Side-chain recognition of a bacterial methyltransferase domain by a minibinder

The target was a bacterial methylated-DNA-[protein]-cysteine S-methyltransferase DNA binding domain-containing protein.

Target sequence: MDDFYSRIYALVAAIPPGKVATYGQIAELAGKPRGARAVGWAMHSTPRALHLPCHRVVNRSGTLAPTGVFDAPEVQRAMLEAEGVGFLPDGRIDLARHLWERGPAQQEGPGAPAVES

Starting binder sequence: NYMSEMERPFLFMYIERSLEYFKEEYGLSDEDLRRLREMVYERLPSLEERLRELGREAEERGIDWEEHFERELRAASEFLREVLREFLRRYLQ

Structure prediction before any mutation:
């Protein structure tokens, strides 16, 4: 549990502007392929002080998150558009162009252990 | 208990972040926020029952997990807004 939550936040922090990742993609990269629902909840509960780009995590169909208490799909769209993310005529995100292609490979970062063989 | 150990901590974080949002949006005092929080947690069993209903429906209908999550988020936000409306009606005239 402890490592999964930390991995979610680290992965989200690494999504570059102009790209998006799906909830399932983040869950898989974080090591729990069946944890996408938890990723969804995490993205909508993340403390503001962390300044994480949670708006870049979206569902697999490319639709915007529903209206919540403090979330608004029109705000998410505006943030993504400001970063150069394109939308299809039906309002969905153009995932073919903007899906983050991060693999399971270890991400460059200060906490990454050096491995020597 | 459909909401697993993996999701439950985030549900409580969502509730608390929502309470802080309401405090800012409506200019609530610390005492108002404390009262609103008490109202939310007093009524939390009804939200939990609704979430269990959604979970049973999702299993029965094979609802995709992304859609299921979005249904849960709507239910939680609707619950919080209803409690807020009751609070405002009682305490802000």
């Amino acid at each position: 549990m402890d490592d999964f939550y930390s991995r979610i936040y680290a992965l989200v922090a690494a999504i570059p502007p102009g790209k998006v990742a799906t909830y399932g993609q983040i869950a898989e990269l974080a090591g729990k392929p069946r944890g996408a629902r938890a990723v969804g909840w995490a993205m909508h509960s993340t403390p503001r002080a962390l300044h994480l780009p949670c708006h870049r995590v979206v569902n697999r169909s490319g639709t915007l998150a529903p209206t919540g208490v403090f979330d608004a799909p029109e705000v998410q769209r505006a943030m993504l558009e400001a970063e150069g993310v394109g939308f299809l005529p039906d309002g969905r995100i153009d995932l073919a162009r903007h899906l983050w292609e991060r693999g399971p490979a270890q991400q460059e970062g200060p906490g990454a252990p050096a491995v020597e063989s | 208990n459909y909401m697993s150990e993996m999701e439950r901590p985030f549900l409580f974080m969502y509730i608390e972040r929502s309470l802080e949002y309401f405090k800012e949006e409506y200019g609530l005092s610390d005492e108002d926020l404390r009262r609103l929080r008490e109202m939310v947690y007093e009524r939390l069993p009804s939200l939990e029952e609704r979430l269990r209903e959604l979970g049973r429906e999702a299993e029965e209908r094979g609802i995709d997990w992304e859609e299921h999550f979005e249904r849960e988020l709507r239910a939680a936000s609707e619950f919080l807004r209803e409690v807020l409306r009751e609070f405002l009606r009682r305490y802000l005239q």

All structures were computed rather than measured, so every effect on binding is a prediction.

1. The swap was Phe10 to Leu in the binder's first helix, where the ring had touched target Tyr5, Ala38, Trp41 and Ala42. The predicted verdict was inconsequential, and the starting sequence remained the working design. Leucine kept most of these partners, trading target Ala38 for Ser45, which suggested that the site did not require an aromatic ring.

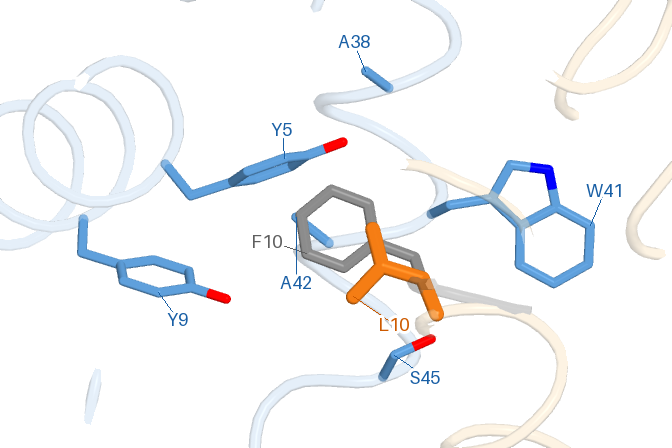
Binder Phe10 to Leu, with the old side chain in gray, the new in orange, and target residues including Tyr5, Trp41 and Ala42 in blue. Here and below, any dashes link polar atoms that lie close in one sampled model; the text follows the consensus of the predictions, so the two can differ.

2. Phe10 to Leu was combined with Phe22 to Tyr, in the first helix beside target Val69, and Leu73 to Phe, in the third helix against target Trp41, His44 and Pro66. Prediction classed the variant as affinity-enhancing, and it became the working design. All three positions kept their partners, and binder Phe73 also reached target Gly68. Its broader ring may have filled the site better, although that swap was not isolated.

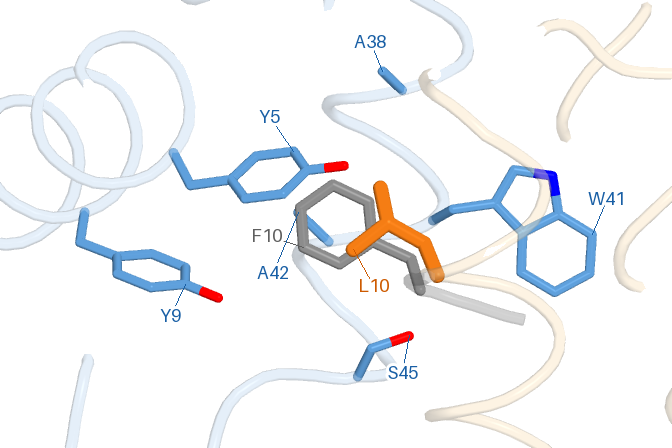
Binder Phe10 to Leu beside target Tyr5, Ala38, Trp41 and Ala42.

3. This variant carried Tyr14 to Met, Tyr21 to Val, Tyr22 to Trp and Ser77 to Gly. The first-helix tyrosines had gathered around target Val69, with binder Tyr14 hydrogen-bonding to its backbone, while the third-helix serine had touched target Gly68. All told, the variant was predicted to bind far more weakly. The tyrosine replacements all lost target Val69, so uncovering this loop was a likely cause.

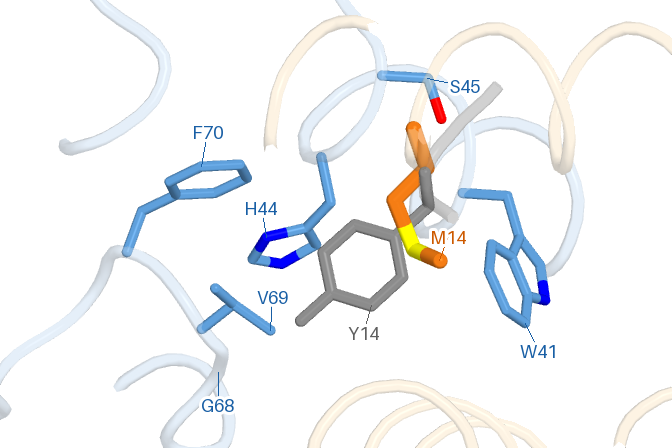
Binder Tyr14 to Met near target Trp41, His44, Val69 and Phe70.

4. The swaps were Met6 to Ala, Tyr21 to His, Trp65 to Glu and His68 to Gln. The methionine, in the binder's opening loop, had lain against target Phe4, Lys32 and Ala38, the tyrosine against Val69 and Phe70, and the third-helix pair against Arg37. With these swaps, the modelled complex appeared more stable than that of the working design, and all four were kept. Alanine only grazed target Tyr5, while the others retained their partners. Glutamate may have complemented the positive charge of target Arg37, which also gained contacts with binder Asn1 and Glu72, but no single swap could be credited.

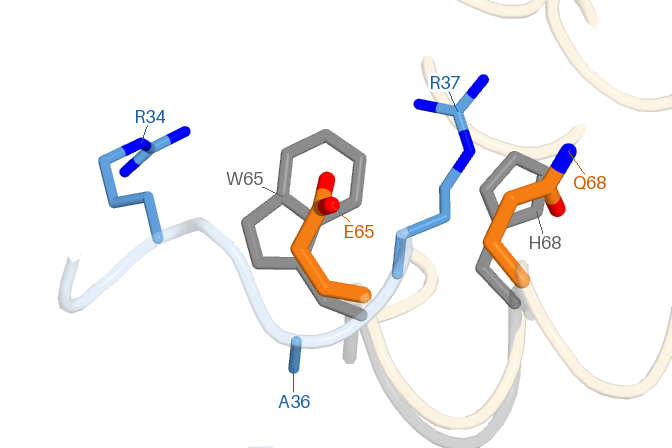
Binder Trp65 to Glu and His68 to Gln beside target Arg34, Ala36 and Arg37.

5. Glu7 to Asp, Leu10 to Tyr, Tyr14 to Ala and Glu66 to Ala came together. In the binder's first helix, Glu7 had paired with target Arg37, and the leucine and tyrosine had touched target Trp41; in the third, Glu66 had hydrogen-bonded to the target backbone at Gly24 and Arg60. The predicted verdict was strongly detrimental. Aspartate kept the salt bridge, but the new tyrosine lost target Trp41 and both alanines gave up hydrogen bonds, probably loosening both helices.

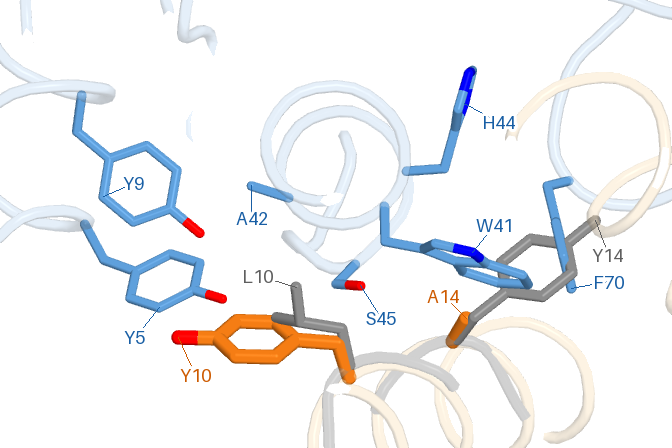
Binder Leu10 to Tyr and Tyr14 to Ala near target Tyr5, Trp41 and Phe70.

6. The variant combined Arg17 to Asp, Glu70 to Phe and Phe73 to Asn. The first-helix arginine had touched target Phe70, the third-helix glutamate had hydrogen-bonded to target Asn59, and the ring had spanned target Trp41, His44, Pro66 and Gly68. Its computed classification was strongly affinity-reducing. Aspartate and asparagine made only glancing contact, and the new phenylalanine met target Tyr23 and Asn59 without the hydrogen bond. Lost packing and lost polar pairing plausibly both contributed.

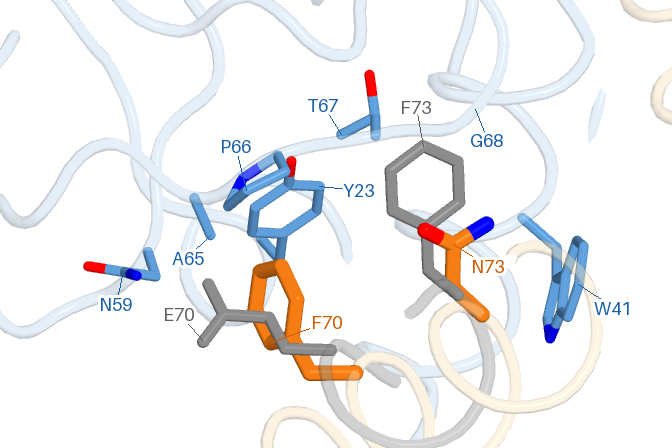
Binder Phe73 to Asn and Glu70 to Phe near target Tyr23, Trp41, Asn59 and Pro66.

7. Glu7 to Ala, Leu10 to Phe and Phe73 to His replaced a salt-bridge partner of target Arg37 and two neighbours of target Trp41. Overall, the variant was expected to bind more weakly. The salt bridge vanished, and histidine exchanged target Pro66 and Gly68 for a hydrogen bond to target Asp71. These changes seemed likelier causes than binder Phe10, which had earlier matched leucine.

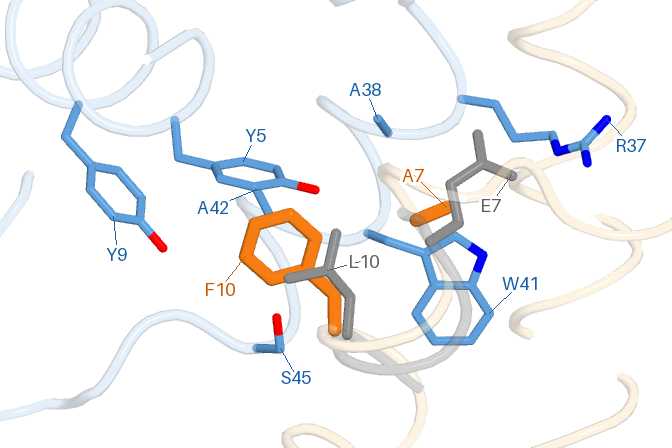
Binder Leu10 to Phe and Glu7 to Ala beside target Tyr5, Arg37 and Trp41.

8. The swaps were His21 to Thr, Glu66 to Leu and Phe69 to Ser. The histidine had touched target Val69 and Phe70, the glutamate had bonded to the target backbone, and the third-helix ring had covered target Tyr23, Arg37, Gly40, Trp41 and His44. Carrying these swaps, the modelled complex appeared far less stable. The binder could not be placed reliably, so no new contacts were available to explain the loss.

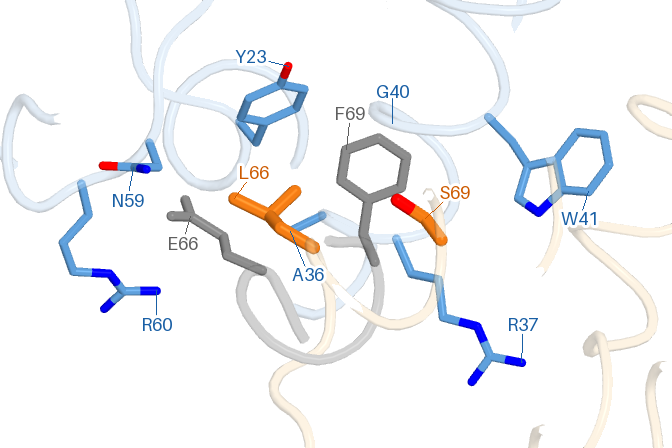
Binder Glu66 to Leu and Phe69 to Ser with target Tyr23, Gly40, Trp41 and Arg60.

9. Phe73 to Gln alone replaced the ring between target Trp41 and His44 in a helix and Pro66 and Gly68 in a loop. The swap was predicted to be detrimental. Of those partners, glutamine kept only His44, to which it hydrogen-bonded. The polar bond apparently did not repay the loss of broad nonpolar packing.

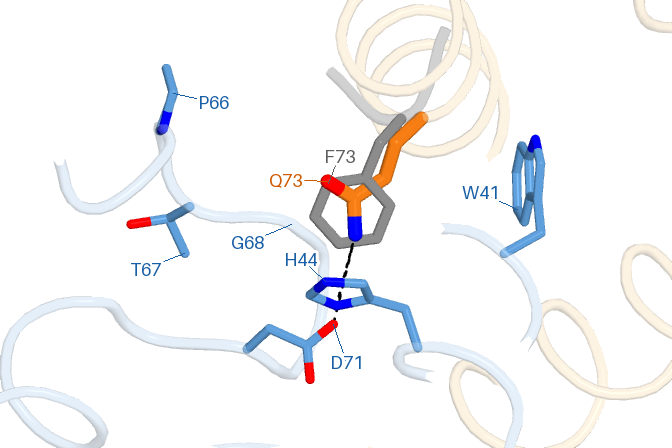
Binder Phe73 to Gln among target Trp41, His44, Pro66 and Gly68.

10. Glu7 to Phe, Leu10 to Tyr and Glu66 to Arg changed residues that had met target Arg37, Trp41 and Arg60, respectively. Prediction classed the variant as sharply affinity-reducing, and no dependable binding arrangement emerged. Removing two acids and adding a positive charge near the target's arginines may have been responsible, but there were no contacts to confirm it.

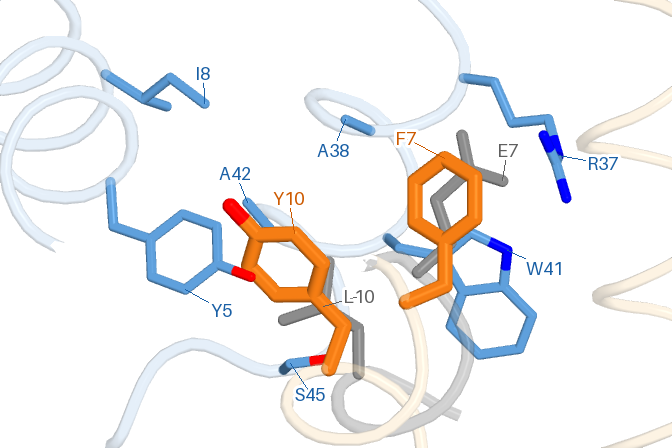
Binder Leu10 to Tyr and Glu7 to Phe with target Tyr5, Arg37 and Trp41.

11. The variant carried Tyr2 to Val, Leu10 to Glu and Arg74 to Lys. The opening-loop tyrosine had made a backbone hydrogen bond with target Arg37, the leucine had rested on target Tyr5, Trp41, Ala42 and Ser45, and the third-helix arginine on target Pro66. All told, predicted binding was weaker. Valine and lysine found no lasting partners, while glutamate hydrogen-bonded to target Tyr5 but left Ala42 and Ser45. A charge probably suited this largely nonpolar patch poorly, though binder Glu7 also lost its salt bridge.

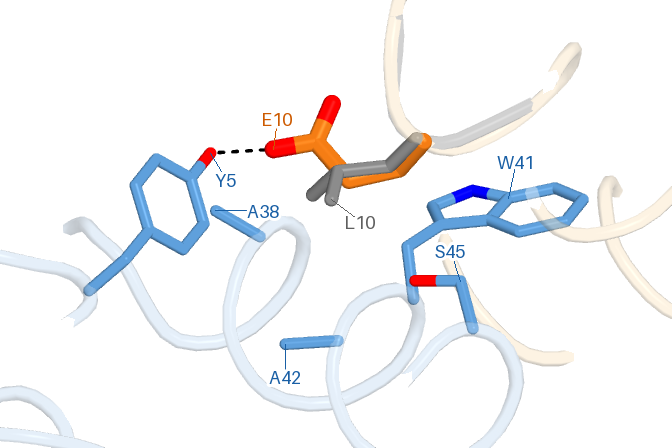
Binder Leu10 to Glu beside target Tyr5, Trp41 and Ala42.

12. Met13 to His, Tyr14 to Leu and Arg81 to Leu came next. The first-helix methionine had touched target Ser45, while the tyrosine and the third-helix arginine had hydrogen-bonded to the target backbone at Val69 and Gly68. The resulting complex appeared far less stable in the model. Histidine kept its partner and both leucines still touched the target, but neither side chain could donate a hydrogen bond, which likely weakened the hold on the loop.

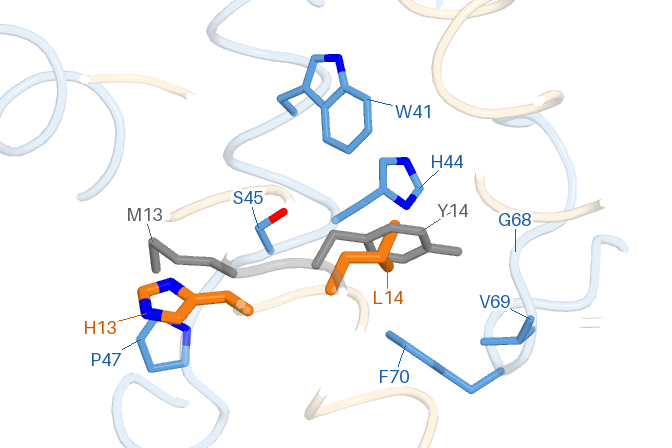
Binder Tyr14 to Leu and Met13 to His near target Trp41, Ser45, Val69 and Phe70.

13. Leu11 to Phe changed a first-helix residue lying against target Trp41. The predicted verdict was beneficial, and the swap entered the working design. Phenylalanine had the same partner, and neighbouring contacts shifted in both directions. Packing between aromatic rings may have helped, though the contacts alone did not explain the gain.

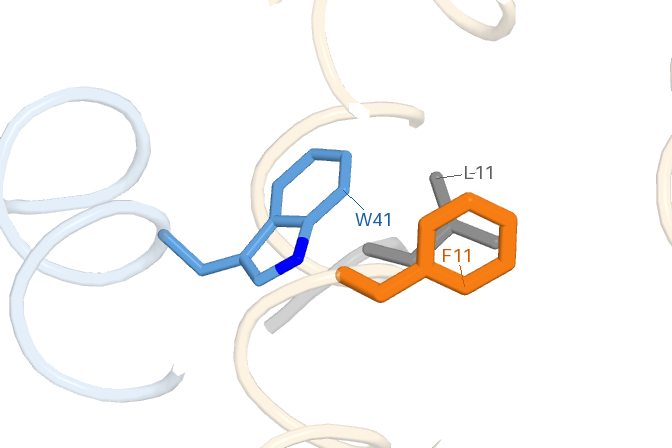
Binder Leu11 to Phe beside target Trp41.

14. The swaps were Tyr14 to Ile, Tyr22 to Leu, Glu72 to Gln and Phe73 to Leu. Both tyrosines had touched target Val69, the third-helix glutamate had bonded to target Arg37 and Trp41, and the phenylalanine had reached from target Trp41 to Pro66. The computed classification was strongly affinity-reducing. Both tyrosine replacements lost target Val69, binder Leu73 kept only target His44 and Gly68, and glutamine preserved the hydrogen bond but not the salt bridge. The losses probably accumulated.

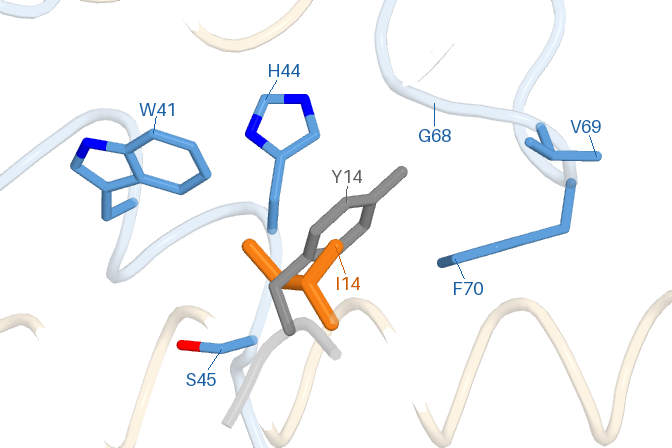
Binder Tyr14 to Ile near target Trp41, His44, Ser45 and Val69.

15. Phe69 to Met alone replaced the ring lying over target Gly40 and its neighbours. On balance, the variant was expected to bind far more weakly. Methionine retained target Tyr23, Arg37 and Gly40 but lost Trp41 and His44. A flexible chain apparently could not cover the surface that a flat ring had spanned, despite being nonpolar too.

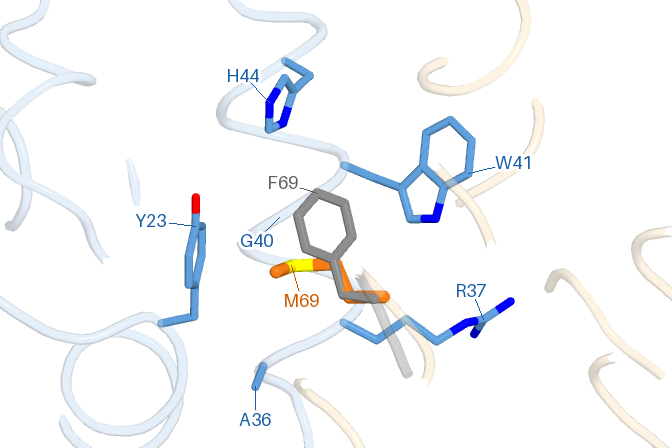
Binder Phe69 to Met among target Tyr23, Gly40, Trp41 and His44.

16. This variant combined Met3 to Leu, Tyr22 to Asp, Asp64 to Glu and Glu72 to Arg. The binder's loop residues Met3 and Asp64 had met target Trp41 and Arg60, the tyrosine target Val69, and the glutamate target Arg37 and Trp41. With these swaps, the modelled complex appeared far less stable. The first three replacements made little or no contact, and binder Arg72 faced target Arg37. Turning a salt bridge into a repulsion was a likely contributor.

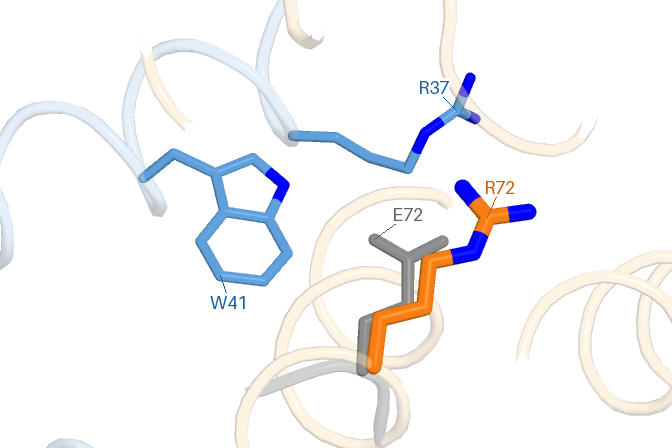
Binder Glu72 to Arg beside target Arg37 and Trp41.

17. Ala6 to Phe enlarged an opening-loop residue that had touched target Phe4 and made a backbone hydrogen bond with target Tyr5. The swap was predicted to be inconsequential and was not kept. Phenylalanine retained both contacts and added target Lys32, suggesting that extra bulk here mattered little.

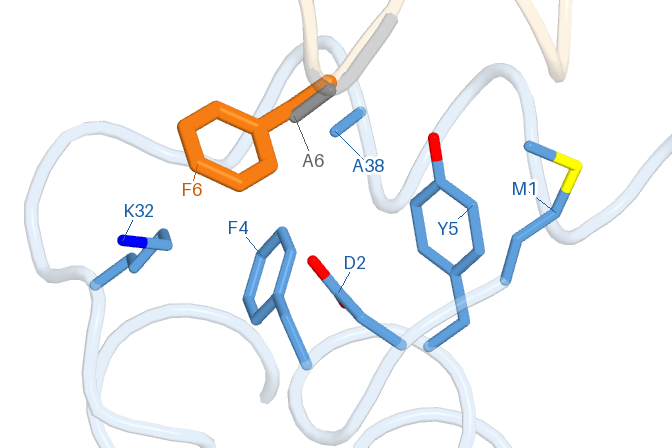
Binder Ala6 to Phe near target Phe4, Tyr5 and Lys32.

The best design was variant 13, predicted to bind far better than the start. It carried Met6 to Ala, Phe10 to Leu, Leu11 to Phe, Tyr21 to His, Phe22 to Tyr, Trp65 to Glu, His68 to Gln and Leu73 to Phe.

Final binder sequence: NYMSEAERPLFFMYIERSLEHYKEEYGLSDEDLRRLREMVYERLPSLEERLRELGREAEERGIDEEEQFEREFRAASEFLREVLREFLRRYLQ

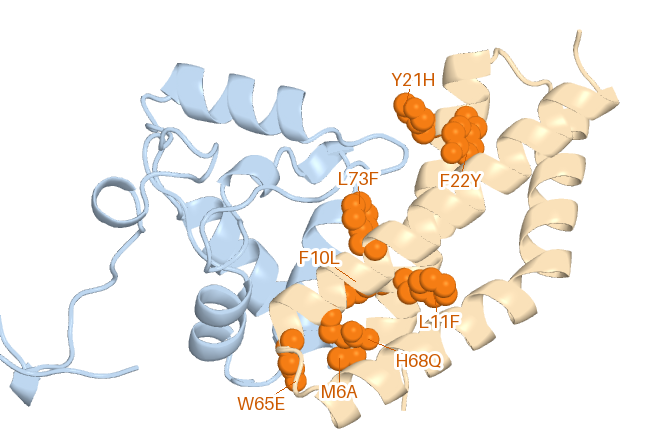
The final complex, with the target in pale blue, the binder in pale orange, and side chains that differ from the start as orange spheres.

The predictions favored a binder that surrounded target Trp41 with aromatic rings. Single swaps supported phenylalanine at binder positions 11, 69 and 73 over leucine, methionine and glutamine, respectively. Binder Tyr14 linked this cluster to the backbone of target Val69, and every variant lacking it fared far worse, though each carried other swaps. Binder position 10 accepted leucine or phenylalanine, and position 6 a small or large nonpolar side chain.

Around that core, the predictions favored acids facing target Arg37 and Arg60, notably binder Glu7, Glu66 and Glu72, although this evidence came from combined swaps. They argued against trimming the central rings, placing polar side chains at binder positions 10 or 73, and setting positive charges beside the target's arginines.